# Shaping a minibinder to a hydrophobic patch with charged edges

A binder for this site has to cover a patch of aromatic and aliphatic side chains while accommodating the lysines and aspartates around it. Burying the patch can repay the cost of shedding water, but burying a charge without a partner is expensive. The target is a cytoplasmic protein from Sphingomonas, possibly just one domain of it, and the binder is a 66-residue miniprotein.

Target sequence: MDDTARVWTIGRLAEALGAGEHSAELSVERVGDVLRVTMHEHGDLAVFLSVAGEQIVVSSLLWPVAEMDDAAAFNHFLLKAQKLVPLSNFAITEVDGREYYELIGELSIESTLRTILIELRVLAHNALDAAADLRHAFAAA

Starting binder: MKIKFNPEALTFFLKFFLRGGSGFLSSLEEFREYLLQLFFDDDDDDDDDDEEEFEEVFDELVEELQ

Co-folded model of the target and the binder:
């Protein structure tokens, strides 16, 4: 009687985030089993939500790995430094045959909506800061 | 495997500490030491100019962001 009301599915996430009370802050589009969330207060940054087993995966694409002057050194640095970055981790993913940095977070499917909104805001903010402060600072000439 | 020190990278991480985001570090001095290890660890090529720049930029950013 209880457990389905306490866990998120992608459909329940779409309903909750798409409610009118959030519409100034974000928009939600369902694309198959993934939600594309547009963060209006963060330059319309796209943040993606999916449900995988017992977790909600939150992700935003950053920039191509090939832009880095020394990607191996930068990757190593990120692995050592990312624990300083709250509620966000750097990863590498492949899109159309090219490797990109991405910023990711994982939440329990039992998280409150408040916690999910905090994660969306923090990850979006961190993605913009990373693009502003890291992307071009270490780019190839 | 060495990344070169960069003031923007310092700015990126310092903002989290000043906003209370680095819970595993309890003081500004611990944070300074952690960042020094990130930029200058395992470097047999001692570059005093880069470390001097780090200290100047760090002190300036702390004053500006407080």
């Amino acid at each position: 009687m209880d457990d389905t009301a306490r866990v998120w599915t992608i459909g329940r996430l779409a309903e909750a985030l798409g409610a009118g009370e959030h519409s100034a802050e974000l928009s939600v589009e369902r694309v198959g089993d993934v939600l594309r969330v547009t963060m209006h207060e963060h330059g319309d940054l796209a943040v993606f939500l999916s449900v995988a087993g017992e977790q909600i995966v939150v992700s935003s694409l950053l920039w191509p790995v090939a832009e880095m002057d020394d990607a191996a050194a930068f990757n190593h640095f990120l692995l050592k430094a990312q624990k300083l970055v709250p509620l966000s981790n750097f990863a590498i993913t492949e899109v159309d045959g090219r490797e990109y940095y991405e910023l990711i977070g994982e939440l329990s499917i039992e998280s409150t909506l408040r916690t999910i909104l905090i994660e969306l805001r923090v990850l979006a903010h961190n993605a913009l800061d990373a693009a502003a402060d890291l992307r071009h600072a270490f780019a190839a000439a | 495997m060495k990344i070169k020190f960069n003031p923007e990278a310092l700015t990126f991480f310092l903002k989290f500490f000043l906003r209370g985001g680095s819970g595993f570090l309890s003081s500004l001095e611990e944070f300074r030491e952690y960042l020094l290890q990130l930029f200058f660890d395992d470097d047999d090529d001692d570059d005093d100019d880069d470390e001097e720049e780090f200290e100047e930029v760090f002190d300036e950013l702390v004053e500006e962001l407080q």

All structures and binding effects here are inferred by computation, and none has been measured.

Residues numbered 70 and above belong to the target, and all lower numbers to the binder. At the start, the binder's first helix lays F12, F13 and F16 across the target, with K15 paired to D129 and D133. Its N-terminal loop reaches F77 and F138, and its second helix covers F77, K80, A81 and L84. Each design is made from the best design so far and compared with it.

## The N-terminal loop and first helix

I3V/F13Y is predicted to bind better than the start. Binder V3, though smaller than isoleucine, keeps the target's F77 and F138 and adds A73 and F74, suggesting that it seats more closely in this aromatic cluster. Y13 touches the same F77, A81, L84 and V85 as the phenylalanine, while neighbouring F12 loses V85. Either mutation could be responsible, and both carry forward.

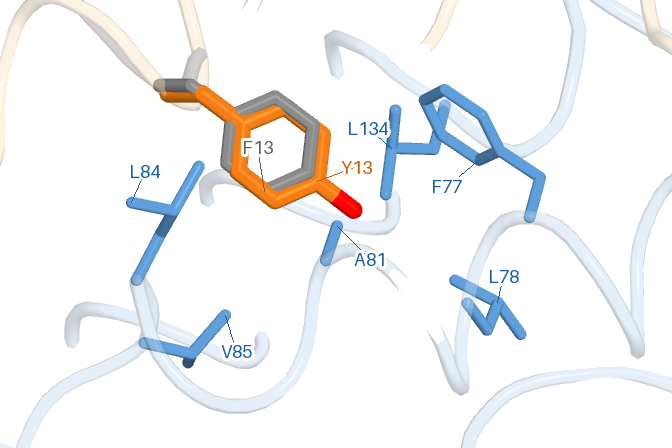
F13Y beside the target's F77, A81, L84, V85 and L134, with the old side chain gray, the new one orange and target residues blue. These views use one predicted model apiece and draw its polar contacts as dashes; the description keeps to bonds found in a majority of the models.

With K4E/Y13F, predicted affinity is lower. Position 4 only grazes the target's F138 with either charge, F13 keeps the tyrosine's partners, and F12 recovers V85. These contacts do not explain the loss, which could reflect the missing hydroxyl or the charge reversal.

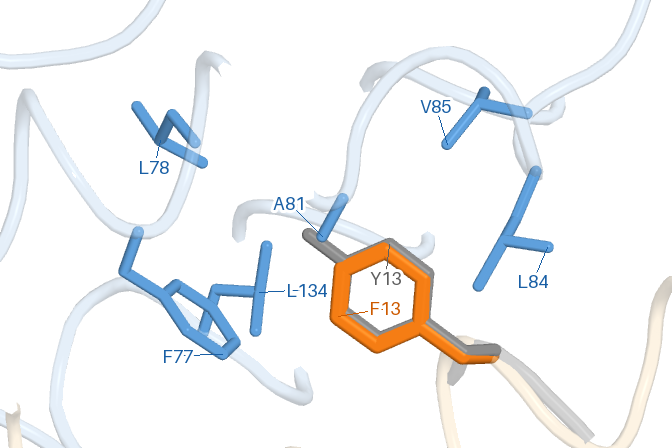
Y13F among the target's F77, A81, L84 and V85.

F16R/F24Y is predicted to strengthen binding. F16 lay against the target's V85, P86 and N126. Arginine keeps P86, hydrogen bonds to N126 and forms a salt bridge with D129, a plausible fit where a nonpolar surface meets a polar edge. Y24 keeps K83 but gives up L84, and salt bridges from binder K15 to D133 and R19 to D129 disappear. The arginine is the likelier source of the gain, though it is not isolated. This becomes the best design so far.

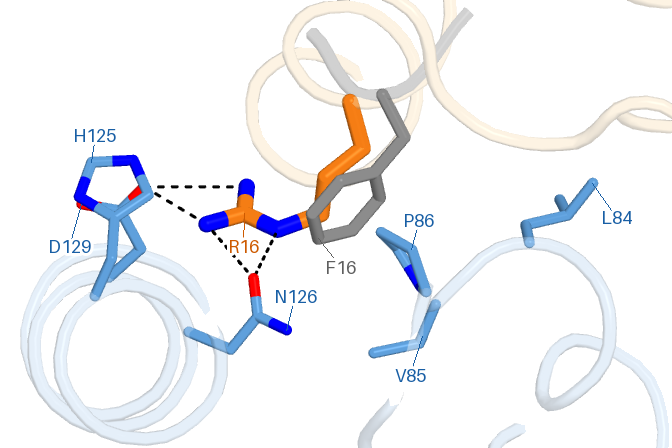
F16R with the target's V85, P86, N126 and D129.

## The surface around F77 and the central patch

Predicted binding is much weaker for V3S/L38I. Binder I38 meets the target's F77, K80 and A81 just as leucine did, but S3 has no lasting contact with the aromatic cluster. K15 also loses its salt bridge to D129. A small polar serine probably cannot replace valine's hydrophobic surface.

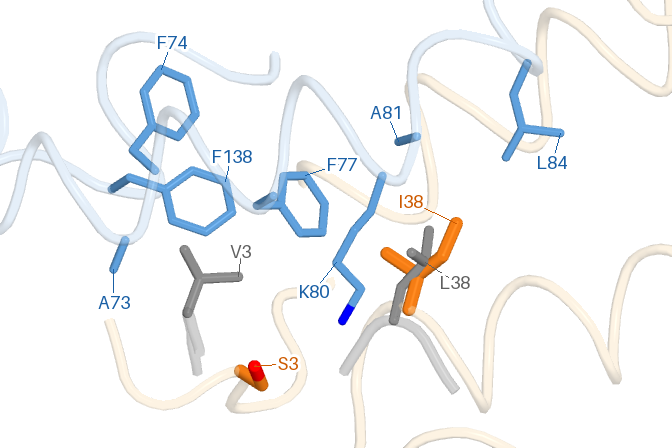
L38I and V3S with the target's A73, F74, F77, K80, A81 and F138.

M1S/G20Y is predicted to stabilize the complex. Binder residue 1 trades a contact with the target's H76 for a hydrogen bond to D70. Y20 rests against P86, where glycine offered nothing, and aromatic rings often stack well on proline. Y13 also reaches L134. Any of these could contribute, and both mutations are kept.

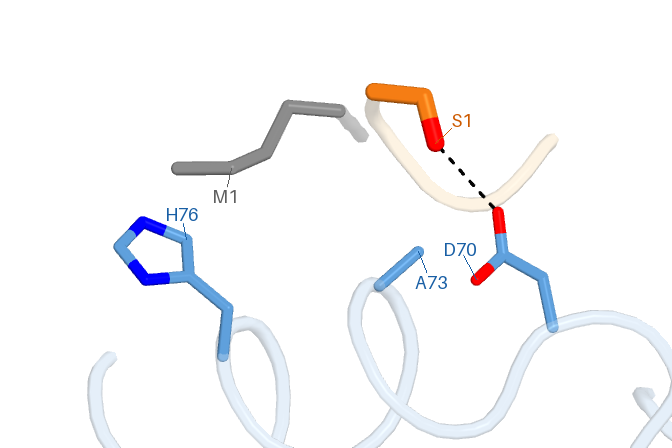
M1S near the target's D70, A73 and H76.

S1M/N6S/Y13F is predicted to bind worse. The restored methionine touches the target's A73 but cannot make the hydrogen bond to D70. Binder S6 keeps F138 and loses A137, while F13 loses L134, although F12 regains V85. With several small losses together, no one mutation can be blamed.

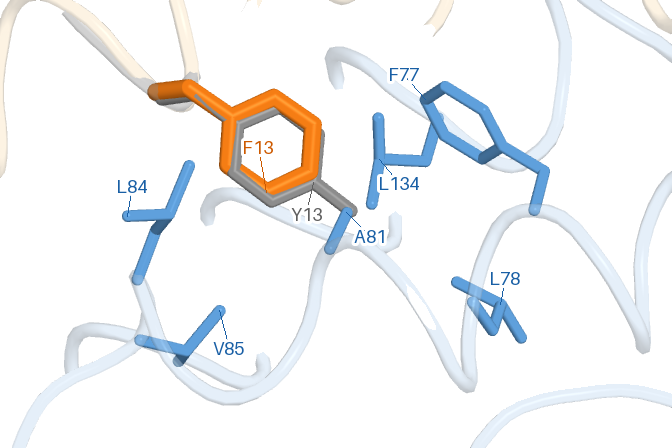
Y13F beside the target's F77, A81, L84, V85 and L134.

Predicted affinity also falls with V3P/E8S/Y34F. Binder P3 leaves the aromatic cluster, whereas S8 still touches the target's D133. Without its hydroxyl, residue 34 loses the hydrogen bond to the K80 backbone, and it gives up K83 while keeping L84. Y13 slips off V85 as well. Positions 3 and 34 both offer plausible causes.

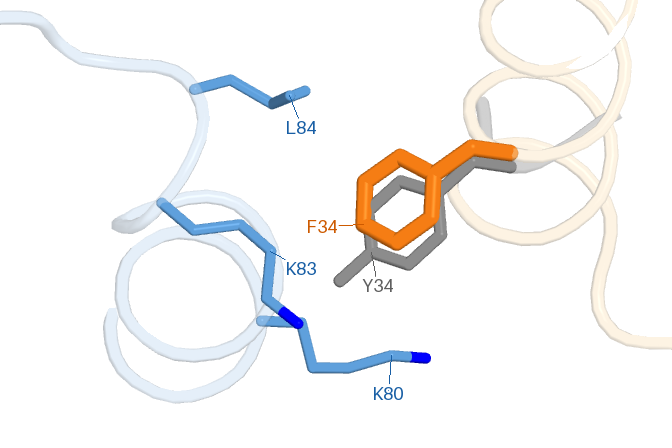
Y34F next to the target's K80, K83 and L84.

V3P/L25V is predicted to weaken binding. Proline again loses the target's A73, F74, F77 and F138, perhaps because its ring redirects the loop. Binder L25 only brushed L84, so the loss of that contact with valine looks minor. New contacts from R19 and Y20 to H125 apparently do not compensate.

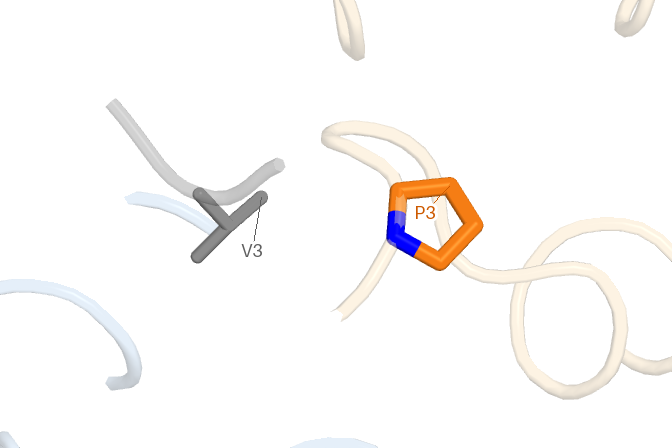
V3P, with the old binder laid onto the new pose and no target residue close enough to be drawn.

## The D129 edge and the second helix

Y13F/R16Q is predicted to bind much worse. Binder Q16 keeps the target's P86 and hydrogen bonds to D129, but the salt bridge and the bond to N126 are gone. K15 loses D129 too, and F13 loses L134. F12 gains V85 and F90, and N6 bonds to the A137 backbone, yet these seem a poor exchange for the charge pairing.

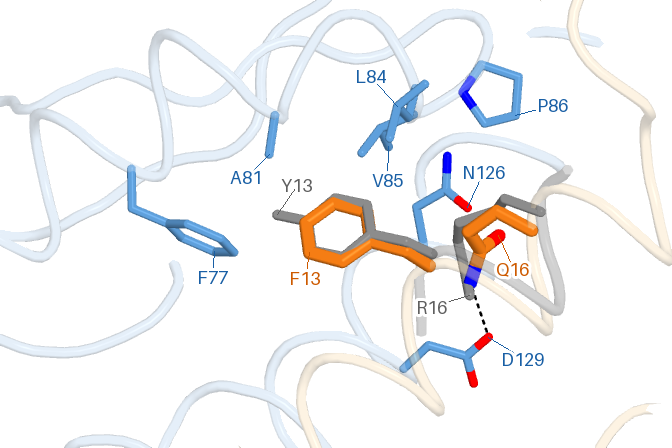
Y13F and R16Q with the target's F77, A81, L84, V85, P86, N126 and D129.

For K4Y/L38V, predicted binding is weaker. Binder Y4 skims the target's F138 much as lysine did. V38 retains F77 but no longer reaches K80 or A81, and Y13 loses L134. Valine is probably too short here, and it is also less comfortable in a helix than leucine.

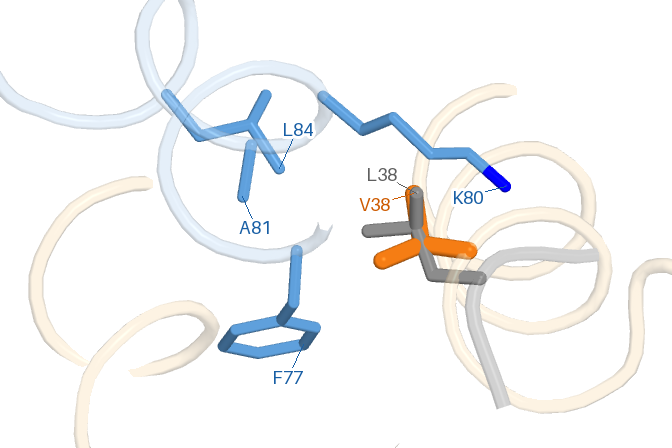
L38V facing the target's F77, K80 and A81.

N6H/R16E/L38M is predicted to destabilize the complex greatly. Binder H6 keeps its neighbours and adds a hydrogen bond to the target's A137 backbone, and M38 preserves leucine's contacts. E16, however, loses all of arginine's interactions and puts a negative charge close to D129. Replacing attraction with repulsion is the most likely cause.

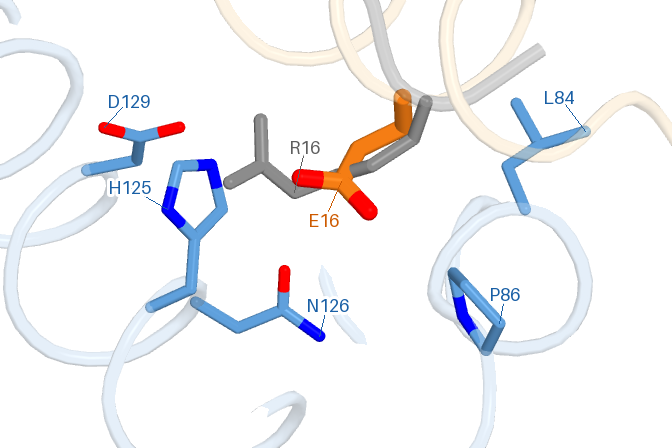
R16E near the target's P86, N126 and D129.

N6S/R16Q has lower predicted affinity. Binder Q16 now touches only the target's P86. S6 keeps A137 and F138 and bonds to the A137 backbone, E8 shifts from D133 to A137, and F12 gains F90. K15 holds on to D129 and adds a salt bridge to D133, which may be why the loss is milder than with Y13F/R16Q, though Y13 is also retained here.

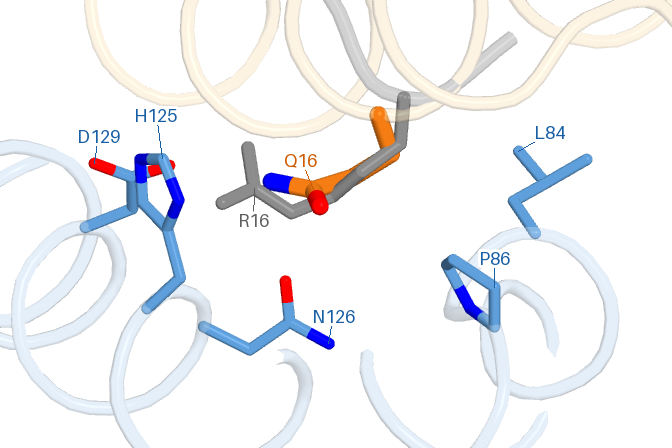
R16Q beside the target's P86, N126 and D129.

R16D/F39H gives far weaker predicted binding. Binder D16 keeps only the target's P86, and both its position and K15 lose their salt bridges to D129. H39 still touches F77, though with a more polar ring. Y13 loses L134, while gains at N6 and F12 are apparently insufficient. As with glutamate, an acid seems ill suited to this acidic edge.

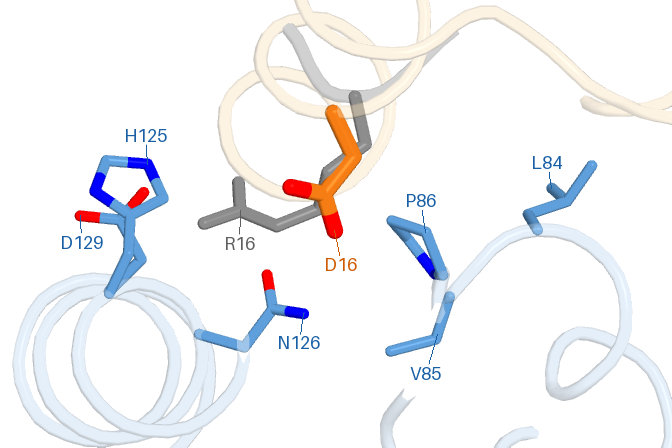
R16D with the target's P86, N126 and D129.

## The flanking loops and outer helices

N6K/L38I/E52K is predicted to bind better. Binder K6 lies against the target's A137 and F138 as asparagine did, I38 keeps leucine's partners, and K52 in the third helix makes no lasting contact. The only addition is E8 reaching A137, so the contacts say little about the gain. Added positive charge on a very acidic binder might help. All three mutations carry forward, and the tolerance of I38 points further to V3S as the cause of the large loss in V3S/L38I.

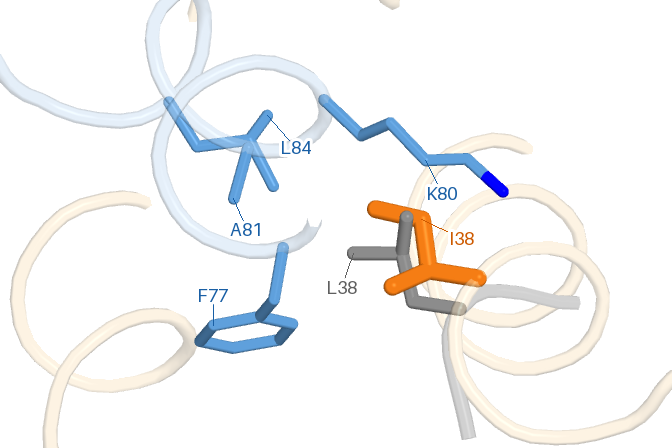
L38I against the target's F77, K80 and A81.

K2P/D41P leaves predicted affinity about the same. Binder K2 had only a glancing contact with the target's A73, which proline drops, and residue 41 has no steady contact in either form. These loop positions appear to tolerate proline, but the mutations are not kept.

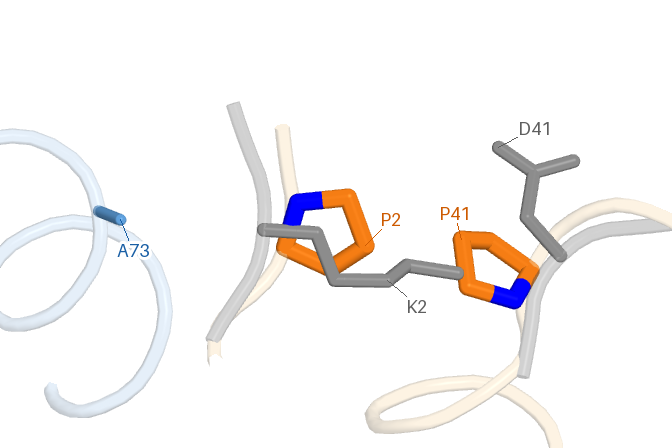
K2P and D41P with the target's A73.

V3P/E8A is predicted to weaken binding greatly. Binder P3 once more loses the whole aromatic cluster, while A8 keeps the target's D133 but loses A137. The loss of valine's contacts is common to every proline variant at position 3, which makes it the main suspect.

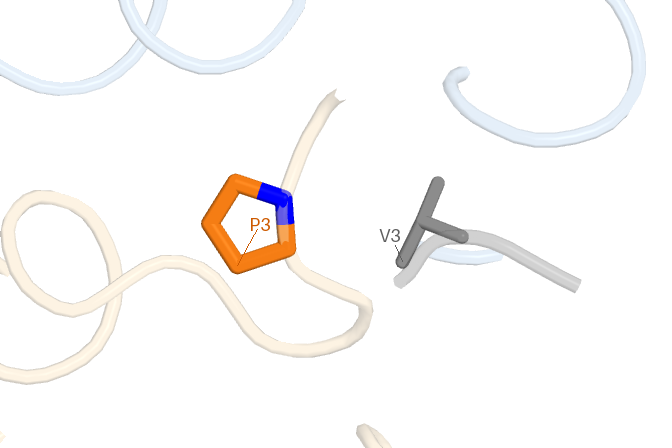
V3P, shown by laying the old binder onto the new pose, with no target residue near enough to draw.

## What the target wants

The best design overall carries M1S/I3V/N6K/F13Y/F16R/G20Y/F24Y/L38I/E52K. It is predicted to bind far better than the start, and its interface is modelled with confidence.

Final binder: SKVKFKPEALTFYLKRFLRYGSGYLSSLEEFREYLLQIFFDDDDDDDDDDEKEFEEVFDELVEELQ

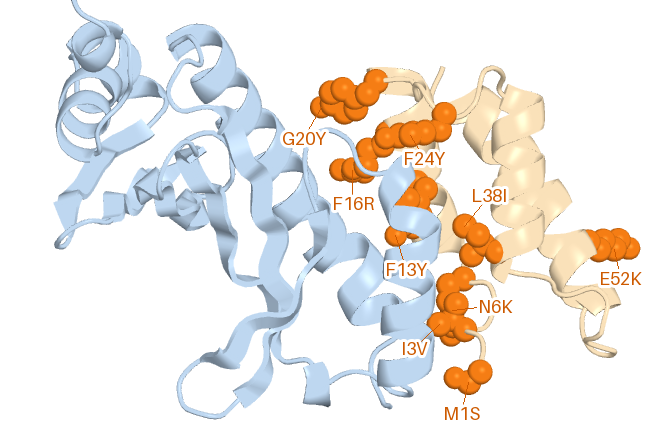
The whole final complex, with the target pale blue, the binder pale orange and side chains that differ from the start as orange spheres.

The predictions favor a hydrophobic centre with a positive charge at the acidic edge, although every mutation was tested alongside others. The clearest preferences are a compact branched side chain at binder position 3, against the target's A73, F74, F77 and F138, and arginine at 16, which spans P86, N126 and D129 with K15 beside it.

Between them, binder F12 covers the target's A130 and L134, and tyrosine is favored over phenylalanine at 13, against F77, A81, L84 and V85. Y20 extends the interface over P86 and V122. On the second helix, the favored designs keep Y34 for its hydrogen bond to the K80 backbone, leucine or isoleucine at 38, and F39 against F77.

The predictions argue most strongly against serine or proline at binder position 3, and against glutamine or especially an acid at 16. With less certainty, they also disfavor removing the hydroxyl at 13 or 34 and shortening 38 to valine.